# Reading the interface between a minibinder and a DUF5615 family PIN-like protein

The target, a DUF5615 family PIN-like protein from Cyanophyceae: MKLLFDENLSPKLPNRLNDLFPNSLHVRDVGMKATIDPVVWDYAKDNDLMIVSKDADMHDLSLVFGNPPKVIWIRLGNCSTSQVENLLRRSFDAIQFFMRMRIYRCLLCHNALTALDIFSRDR

The starting binder, 78 residues long: QMIFHGEGKTITIETADDAIAFMKMLIAEMKNPSPEMLSLLEKVEKEKDTLSEEELMDLVQKFLGAYVRNADALEAAQ

Modelled complex:
């Protein structure tokens, strides 16, 4: 499972999570510092990455463009890099499940609860 | 709370009853549910009035891990 971390998350996350999510990237690692979300979207689609974001913008794109890519929406508010890392570690099994399920497009992660907002695949 | 949205559907897991319904749905779709999956469902059913929210979500996570492992094993056995 490979993740693509949005600009609003720490660029250290791919390295810190290399044990559970190897080959993950931050948008800075691929030269995507711009705010053009459709470009990030297409990159994740073409490279089999799941987008991890704190903001509703990627969730909004999932409603319009569908899956792939899948989106993990972190709903922690103002949070540390360690809090994001710990949430993703605790949610590893739910993320593995989410990745296998064709009908789910967005996973919403929130504190001790995991909330998922997935828009359906096209039919 | 755990929410899955798909095909105009939203699955929200807030209570033990929500978790039980979700687990039963996944078991019904799977031809050979593992003993681990069945044991985790039984545990939530037996303890539903005493589980904390955090304990409930930990059991849901374990169930989803067991689901993935069982699905991987079935694919590998073909």
């Amino acid at each position: 499972m490979k993740l693509l971390f949005d600009e609003n998350l720490s660029p250290k996350l791919p390295n810190r999570l290399n044990d559970l999510f190897p080959n993950s990237l931050h948008v800075r690692d691929v030269g995507m510092k711009a705010t053009i979300d459709p470009v990030v979207w297409d990159y994740a689609k073409d490279n089999d990455l799941m987008i991890v974001s704190k903001d509703a913008d990627m969730h909004d794109l999932s409603l319009v463009f569908g899956n792939p890519p899948k989106v993990i929406w972190i709903r922690l508010g103002n949070c540390s890099t360690s809090q994001v890392e710990n949430l993703l570690r605790r949610s590893f099994d739910a993320i593995q499940f989410f990745m296998r399920m064709r009908i789910y497009r967005c996973l919403l992660c929130h504190n001790a609860l995991t909330a998922l907002d997935i828009f359906s695949r096209d039919r | 709370q755990m929410i899955f949205h798909g095909e105009g559907k939203t699955i929200t897991i807030e209570t033990a009853d929500d978790a039980i319904a979700f687990m039963k749905m996944l078991i019904a779709e799977m031809k050979n549910p593992s003993p681990e999956m069945l044991s985790l469902l039984e545990k939530v059913e037996k303890e539903k009035d005493t589980l904390s929210e955090e304990e409930l979500m930990d059991l849901v996570q374990k169930f989803l891990g067991a689901y993935v492992r069982n699905a991987d094993a079935l694919e590998a056995a073909q």

At the outset, the binder's first strand pairs with the target backbone between T114 and F119. Its third helix lies along the target helix bearing R90, A94, F97 and R100, and its first helix also reaches F97.

All structures and binding changes here come from computer prediction, with nothing measured in the lab. Each variant makes its swaps on the best binder so far, which I call the template.

## 1. Q1P and Q61N

Given Q1P and Q61N, the variant is expected to surpass the starting binder. The first strand finds new partners, with P1 pairing with target H110 and I3 with L108. On the third helix, the shorter N61 hydrogen-bonds to the target backbone at R90, D93 and A94, where glutamine reached only A94. Either swap could drive the rearrangement, and both enter the template.

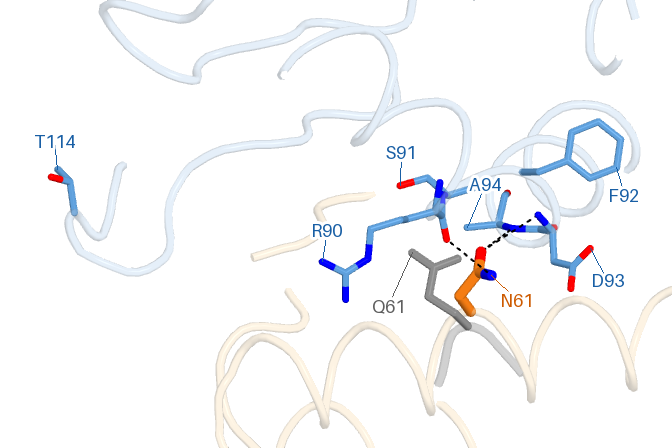
Q61N beside target R90, S91, D93 and A94, with the old side chain gray, the new one orange and target residues blue. Dashes in these pictures mark polar contacts in a single prediction; the text follows the consensus of the predictions, so the two can differ.

## 2. F4Y and E53D

Scoring F4Y with E53D suggests poorer binding. The binder's F4 sits among target F97, F98, Y104 and L107, but Y4 finds no stable contact as the binder moves. That greasy pocket may not welcome a hydroxyl. D53, on the third helix, also leaves target A112.

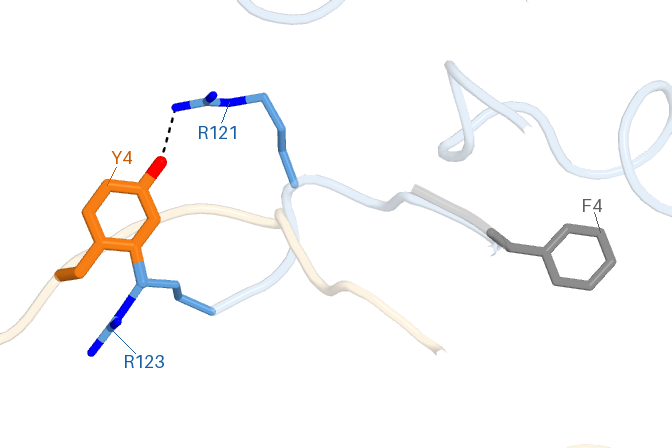
F4Y with target R121 and R123, the old binder overlaid on the new pose.

## 3. F4Y and N61Q

Introducing F4Y and N61Q is predicted to lower binding sharply. Y4 keeps target F97 and Y104 and meets I118, but loses F98 and L107. Q61 retains only the backbone hydrogen bond to target R90, and the repositioned strand loses its pairing with L108.

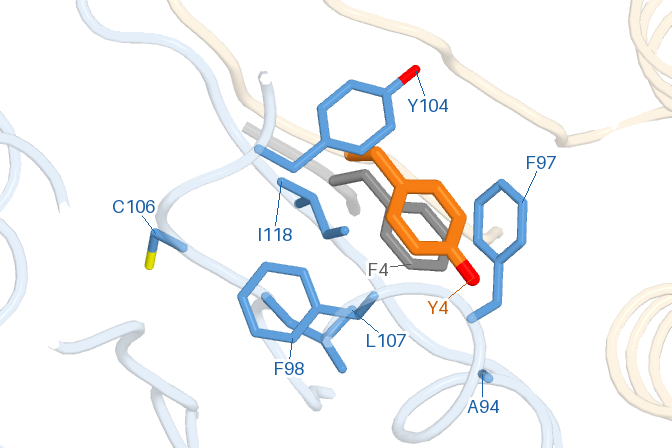
F4Y among target F97, F98, Y104, L107 and I118.

## 4. N61H and L64F

Given N61H and L64F, the variant is expected to fall far short of the template. H61 touches target R90 and S91 without asparagine's hydrogen bonds, and binder E54 loses its salt bridge to R90. F64 still covers target A94 and F97, so the lost polar contacts seem the likelier cost.

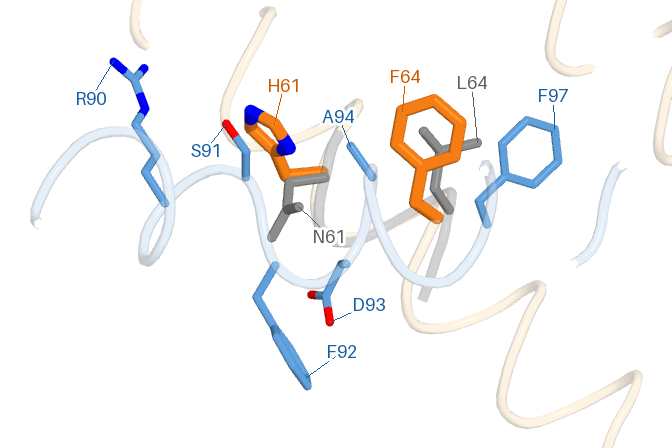
N61H and L64F along target R90, S91, D93, A94 and F97.

## 5. F22Y and R69E

Scoring F22Y with R69E suggests weaker binding. Y22, on the first helix, stays against target F97 and adds a hydrogen bond to Y104. E69 gives up a faint contact with target D93, perhaps through charge repulsion, and binder N61 loses its bonds to R90 and D93. The template stays.

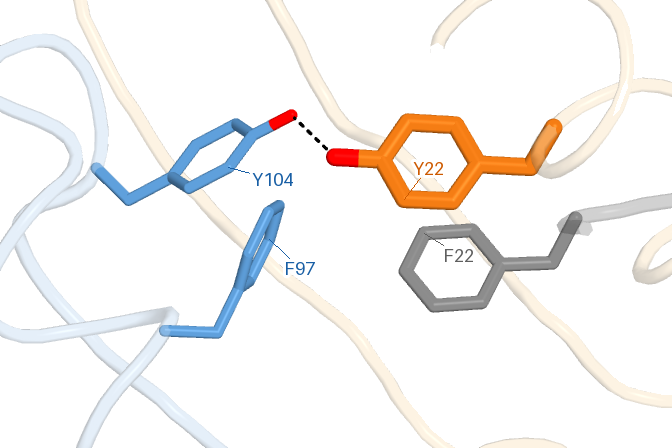
F22Y next to target F97 and Y104.

## 6. L26V and D58A

Introducing L26V and D58A is predicted to cut binding substantially. The shorter V26 on the first helix no longer reaches target F97, and A58 on the third cannot form aspartate's salt bridge with target R90. The binder moves, and its E54 lets go of R90 too.

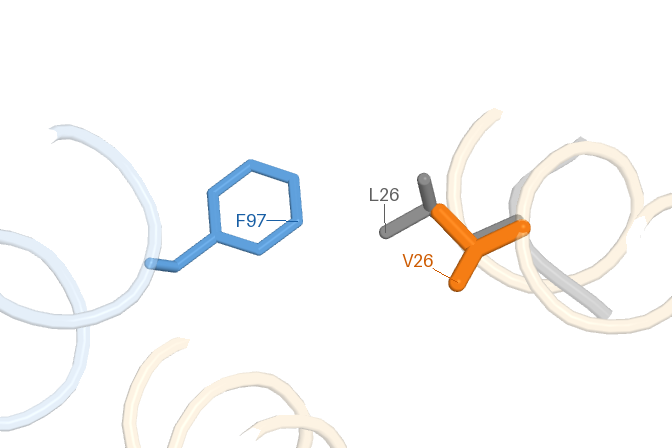
L26V facing target F97.

## 7. I3V and H5Y

Given I3V and H5Y, the variant is expected to outdo the template. V3 holds target L108 as isoleucine did. Y5 keeps the backbone pairing with target R105 and C106, but trades histidine's side-chain hydrogen bonds and its contacts with L63 and F119 for a place against H59. The larger ring may fit better there. Both swaps carry forward.

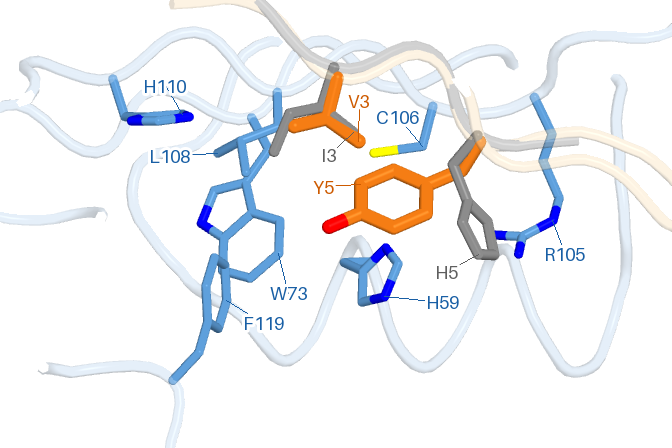
I3V and H5Y with target H59, R105, C106, L108 and F119.

## 8. V3L and E14Y

Scoring V3L with E14Y suggests poorer binding. L3 preserves the pairing with target L108, while Y14, in a loop previously clear of the target, only grazes L113 and L116. Binder N61 loses target D93, but the contacts offer no clear explanation.

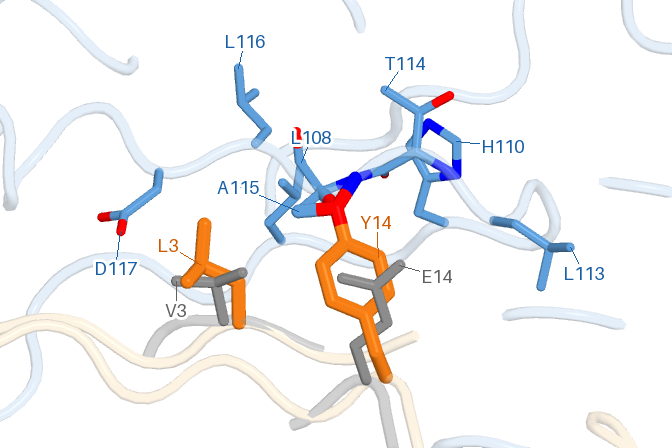
V3L and E14Y near target L108, L113 and L116.

## 9. F4L and F22L

Introducing F4L and F22L is predicted to lower binding. L4 remains against target F98, Y104 and L107, but neither leucine holds F97, which both phenylalanines did. That target ring probably favors aromatic neighbors with enough reach.

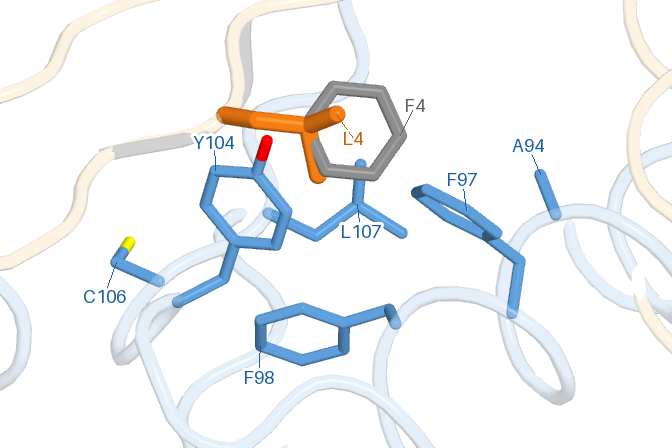
F4L among target F97, F98, Y104 and L107.

## 10. V3I and E7T

Given V3I and E7T, the variant is expected to roughly equal the template, which stays. I3 engages target L108 just like valine. In the loop, T7 loses a backbone bond to target I103, while binder G6 gains one to R105. This hints that H5Y mattered more than I3V in variant 7.

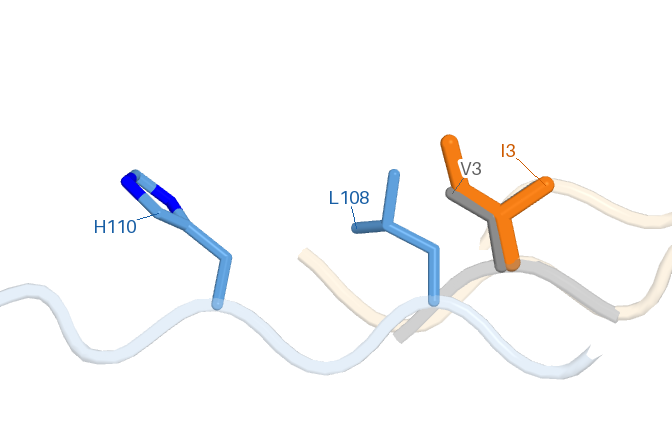
V3I beside target L108 and H110.

## 11. P1Q and Y5R

Scoring P1Q with Y5R suggests weaker binding. Q1 keeps the backbone bond to target H110 but lacks proline's snug contact with it. R5 hydrogen-bonds to target H59 yet no longer rests against C106. A flexible, charged chain may fill this spot less well than a ring.

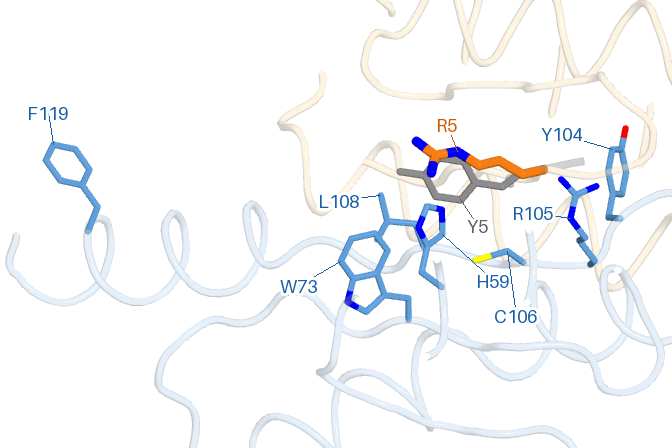
Y5R with target H59, W73, R105 and C106.

## 12. M2Y and N61F

Introducing M2Y and N61F is predicted to reduce binding greatly. F61 touches target S91 and A94, but its side chain cannot make asparagine's hydrogen bonds. The binder settles differently, with Y2 against target L113 and T114, away from methionine's place at A94.

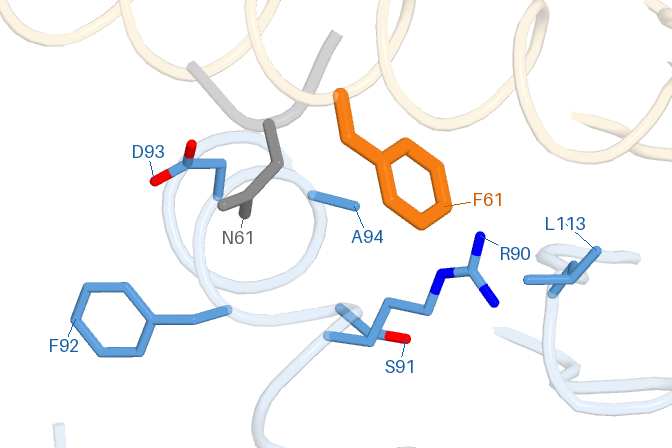
N61F beside target R90, S91, D93 and A94.

## 13. G6W and V68Y

Given G6W and V68Y, the variant is expected to bind far more weakly than the template. G6 ends the first strand close to target I103, Y104 and R105, and V68 meets target F97. Both replacements are much bulkier, so crowding is plausible, but the prediction cannot place this binder reliably.

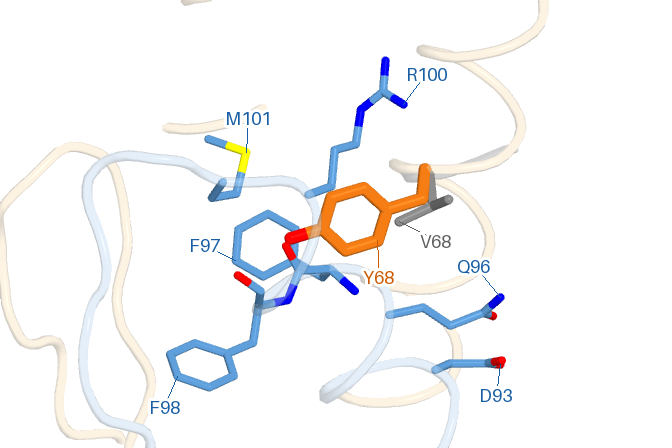
V68Y near target Q96, F97 and R100, the variant overlaid on the template's pose.

## 14. P1T and M2T

Scoring P1T with M2T suggests much poorer binding. T1 loses the backbone bond to target H110, and T2 loses A94. Both only brush the target as the binder moves, so these small polar residues seem to anchor the strand's tip poorly.

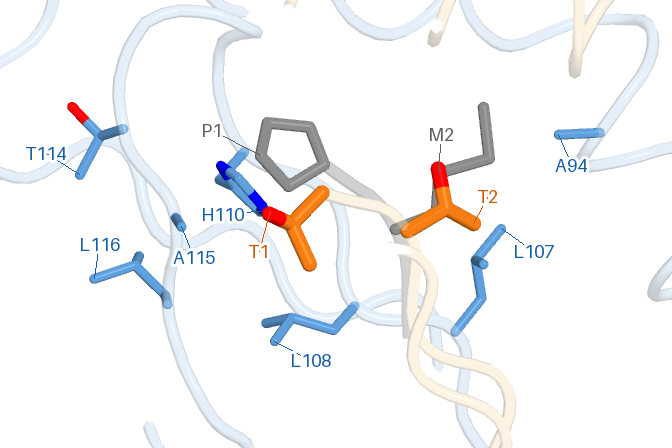
P1T and M2T near target A94, L107, L108 and H110.

## 15. P1Y and F4H

Introducing P1Y and F4H is predicted to lower binding steeply. The swaps replace the compact proline at target H110 and put a polar ring where phenylalanine filled the hydrophobic pocket. Either could be costly, and the placement is too uncertain to read contacts from.

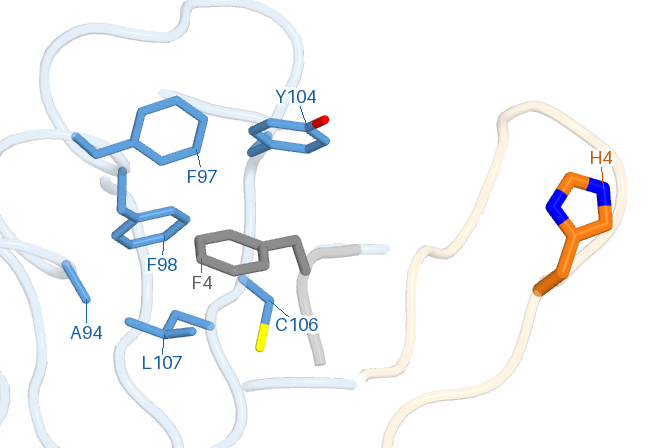
F4H by target F97, F98, Y104 and L107, the variant overlaid on the template's pose.

## 16. V3R and D72Y

Given V3R and D72Y, the variant is expected to fall short of the template. Even arginine preserves position 3's pairing with target L108. On the third helix, Y72 merely skims target R100, and losing aspartate's salt bridge there is the more apparent cost.

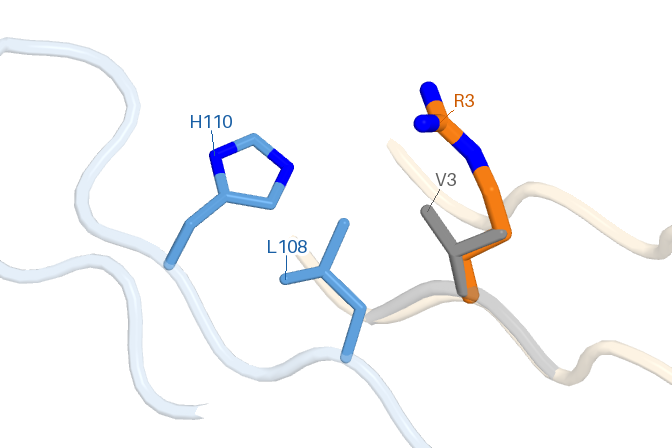
V3R beside target L108 and H110.

## 17. P1Q and N61Q

Scoring P1Q with N61Q, which undoes the first variant's swaps, suggests weaker binding. Q1 still holds target H110, and Q61 bonds to the backbone of R90 and A94, losing D93. The contacts change little, so proline's rigidity or asparagine's shorter reach may matter.

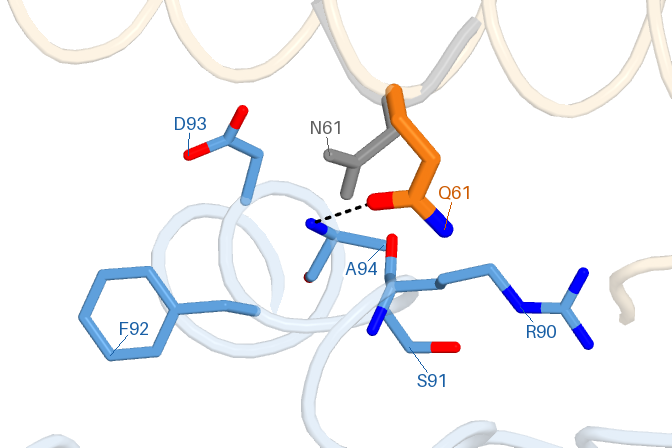
N61Q along target R90, S91, D93 and A94.

## 18. M2Y and E14R

Introducing M2Y and E14R is predicted to raise binding. Y2 keeps methionine's contact with target A94, adds L107 and C109, and hydrogen-bonds to S91. R14 reaches target F119 from its loop. Binder N61 loses D93, so that contact appears dispensable. Both swaps are kept, and the contrast casts suspicion on N61F in variant 12.

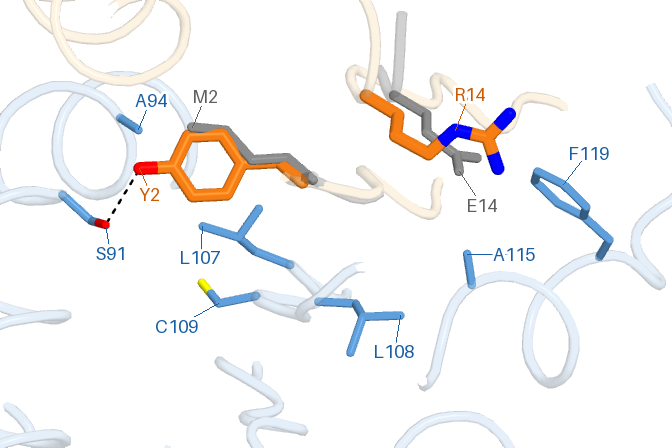
M2Y and E14R with target S91, A94, L107, C109 and F119.

## What the target wants

Variant 18 is the best design overall, carrying Q1P, M2Y, I3V, H5Y, E14R and Q61N. It has a confidently modelled interface and is predicted to bind far better than the start.

Its sequence: PYVFYGEGKTITIRTADDAIAFMKMLIAEMKNPSPEMLSLLEKVEKEKDTLSEEELMDLVNKFLGAYVRNADALEAAQ

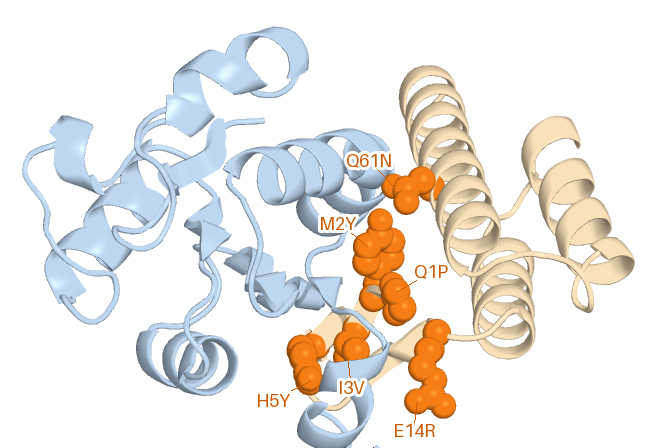
The final complex, target pale blue and binder pale orange, with side chains that differ from the start as orange spheres.

Because the swaps came in pairs, preferences at single positions are inferences. The predictions favor a binder strand paired with the target from R105 to H110. It carries proline at 1, tyrosine at 2 reaching target S91, phenylalanine at 4 in the hydrophobic pocket, and tyrosine at 5 against target H59 and W73. Valine or isoleucine suits position 3, and arginine at 14 can reach target F119.

On the helices, they favor binder F22, L26, L64, Y67 and V68 surrounding target F97, and a short amide at 61 bonding to the target backbone. Acidic residues at 54 and 58 meet target R90, while those at 72 and 75 meet R100.

The predictions argue against polar rings at 4, larger residues at 61, shrinking the side chains around target F97, adding bulk at 6 and 68 together, and removing the salt bridges to either target arginine.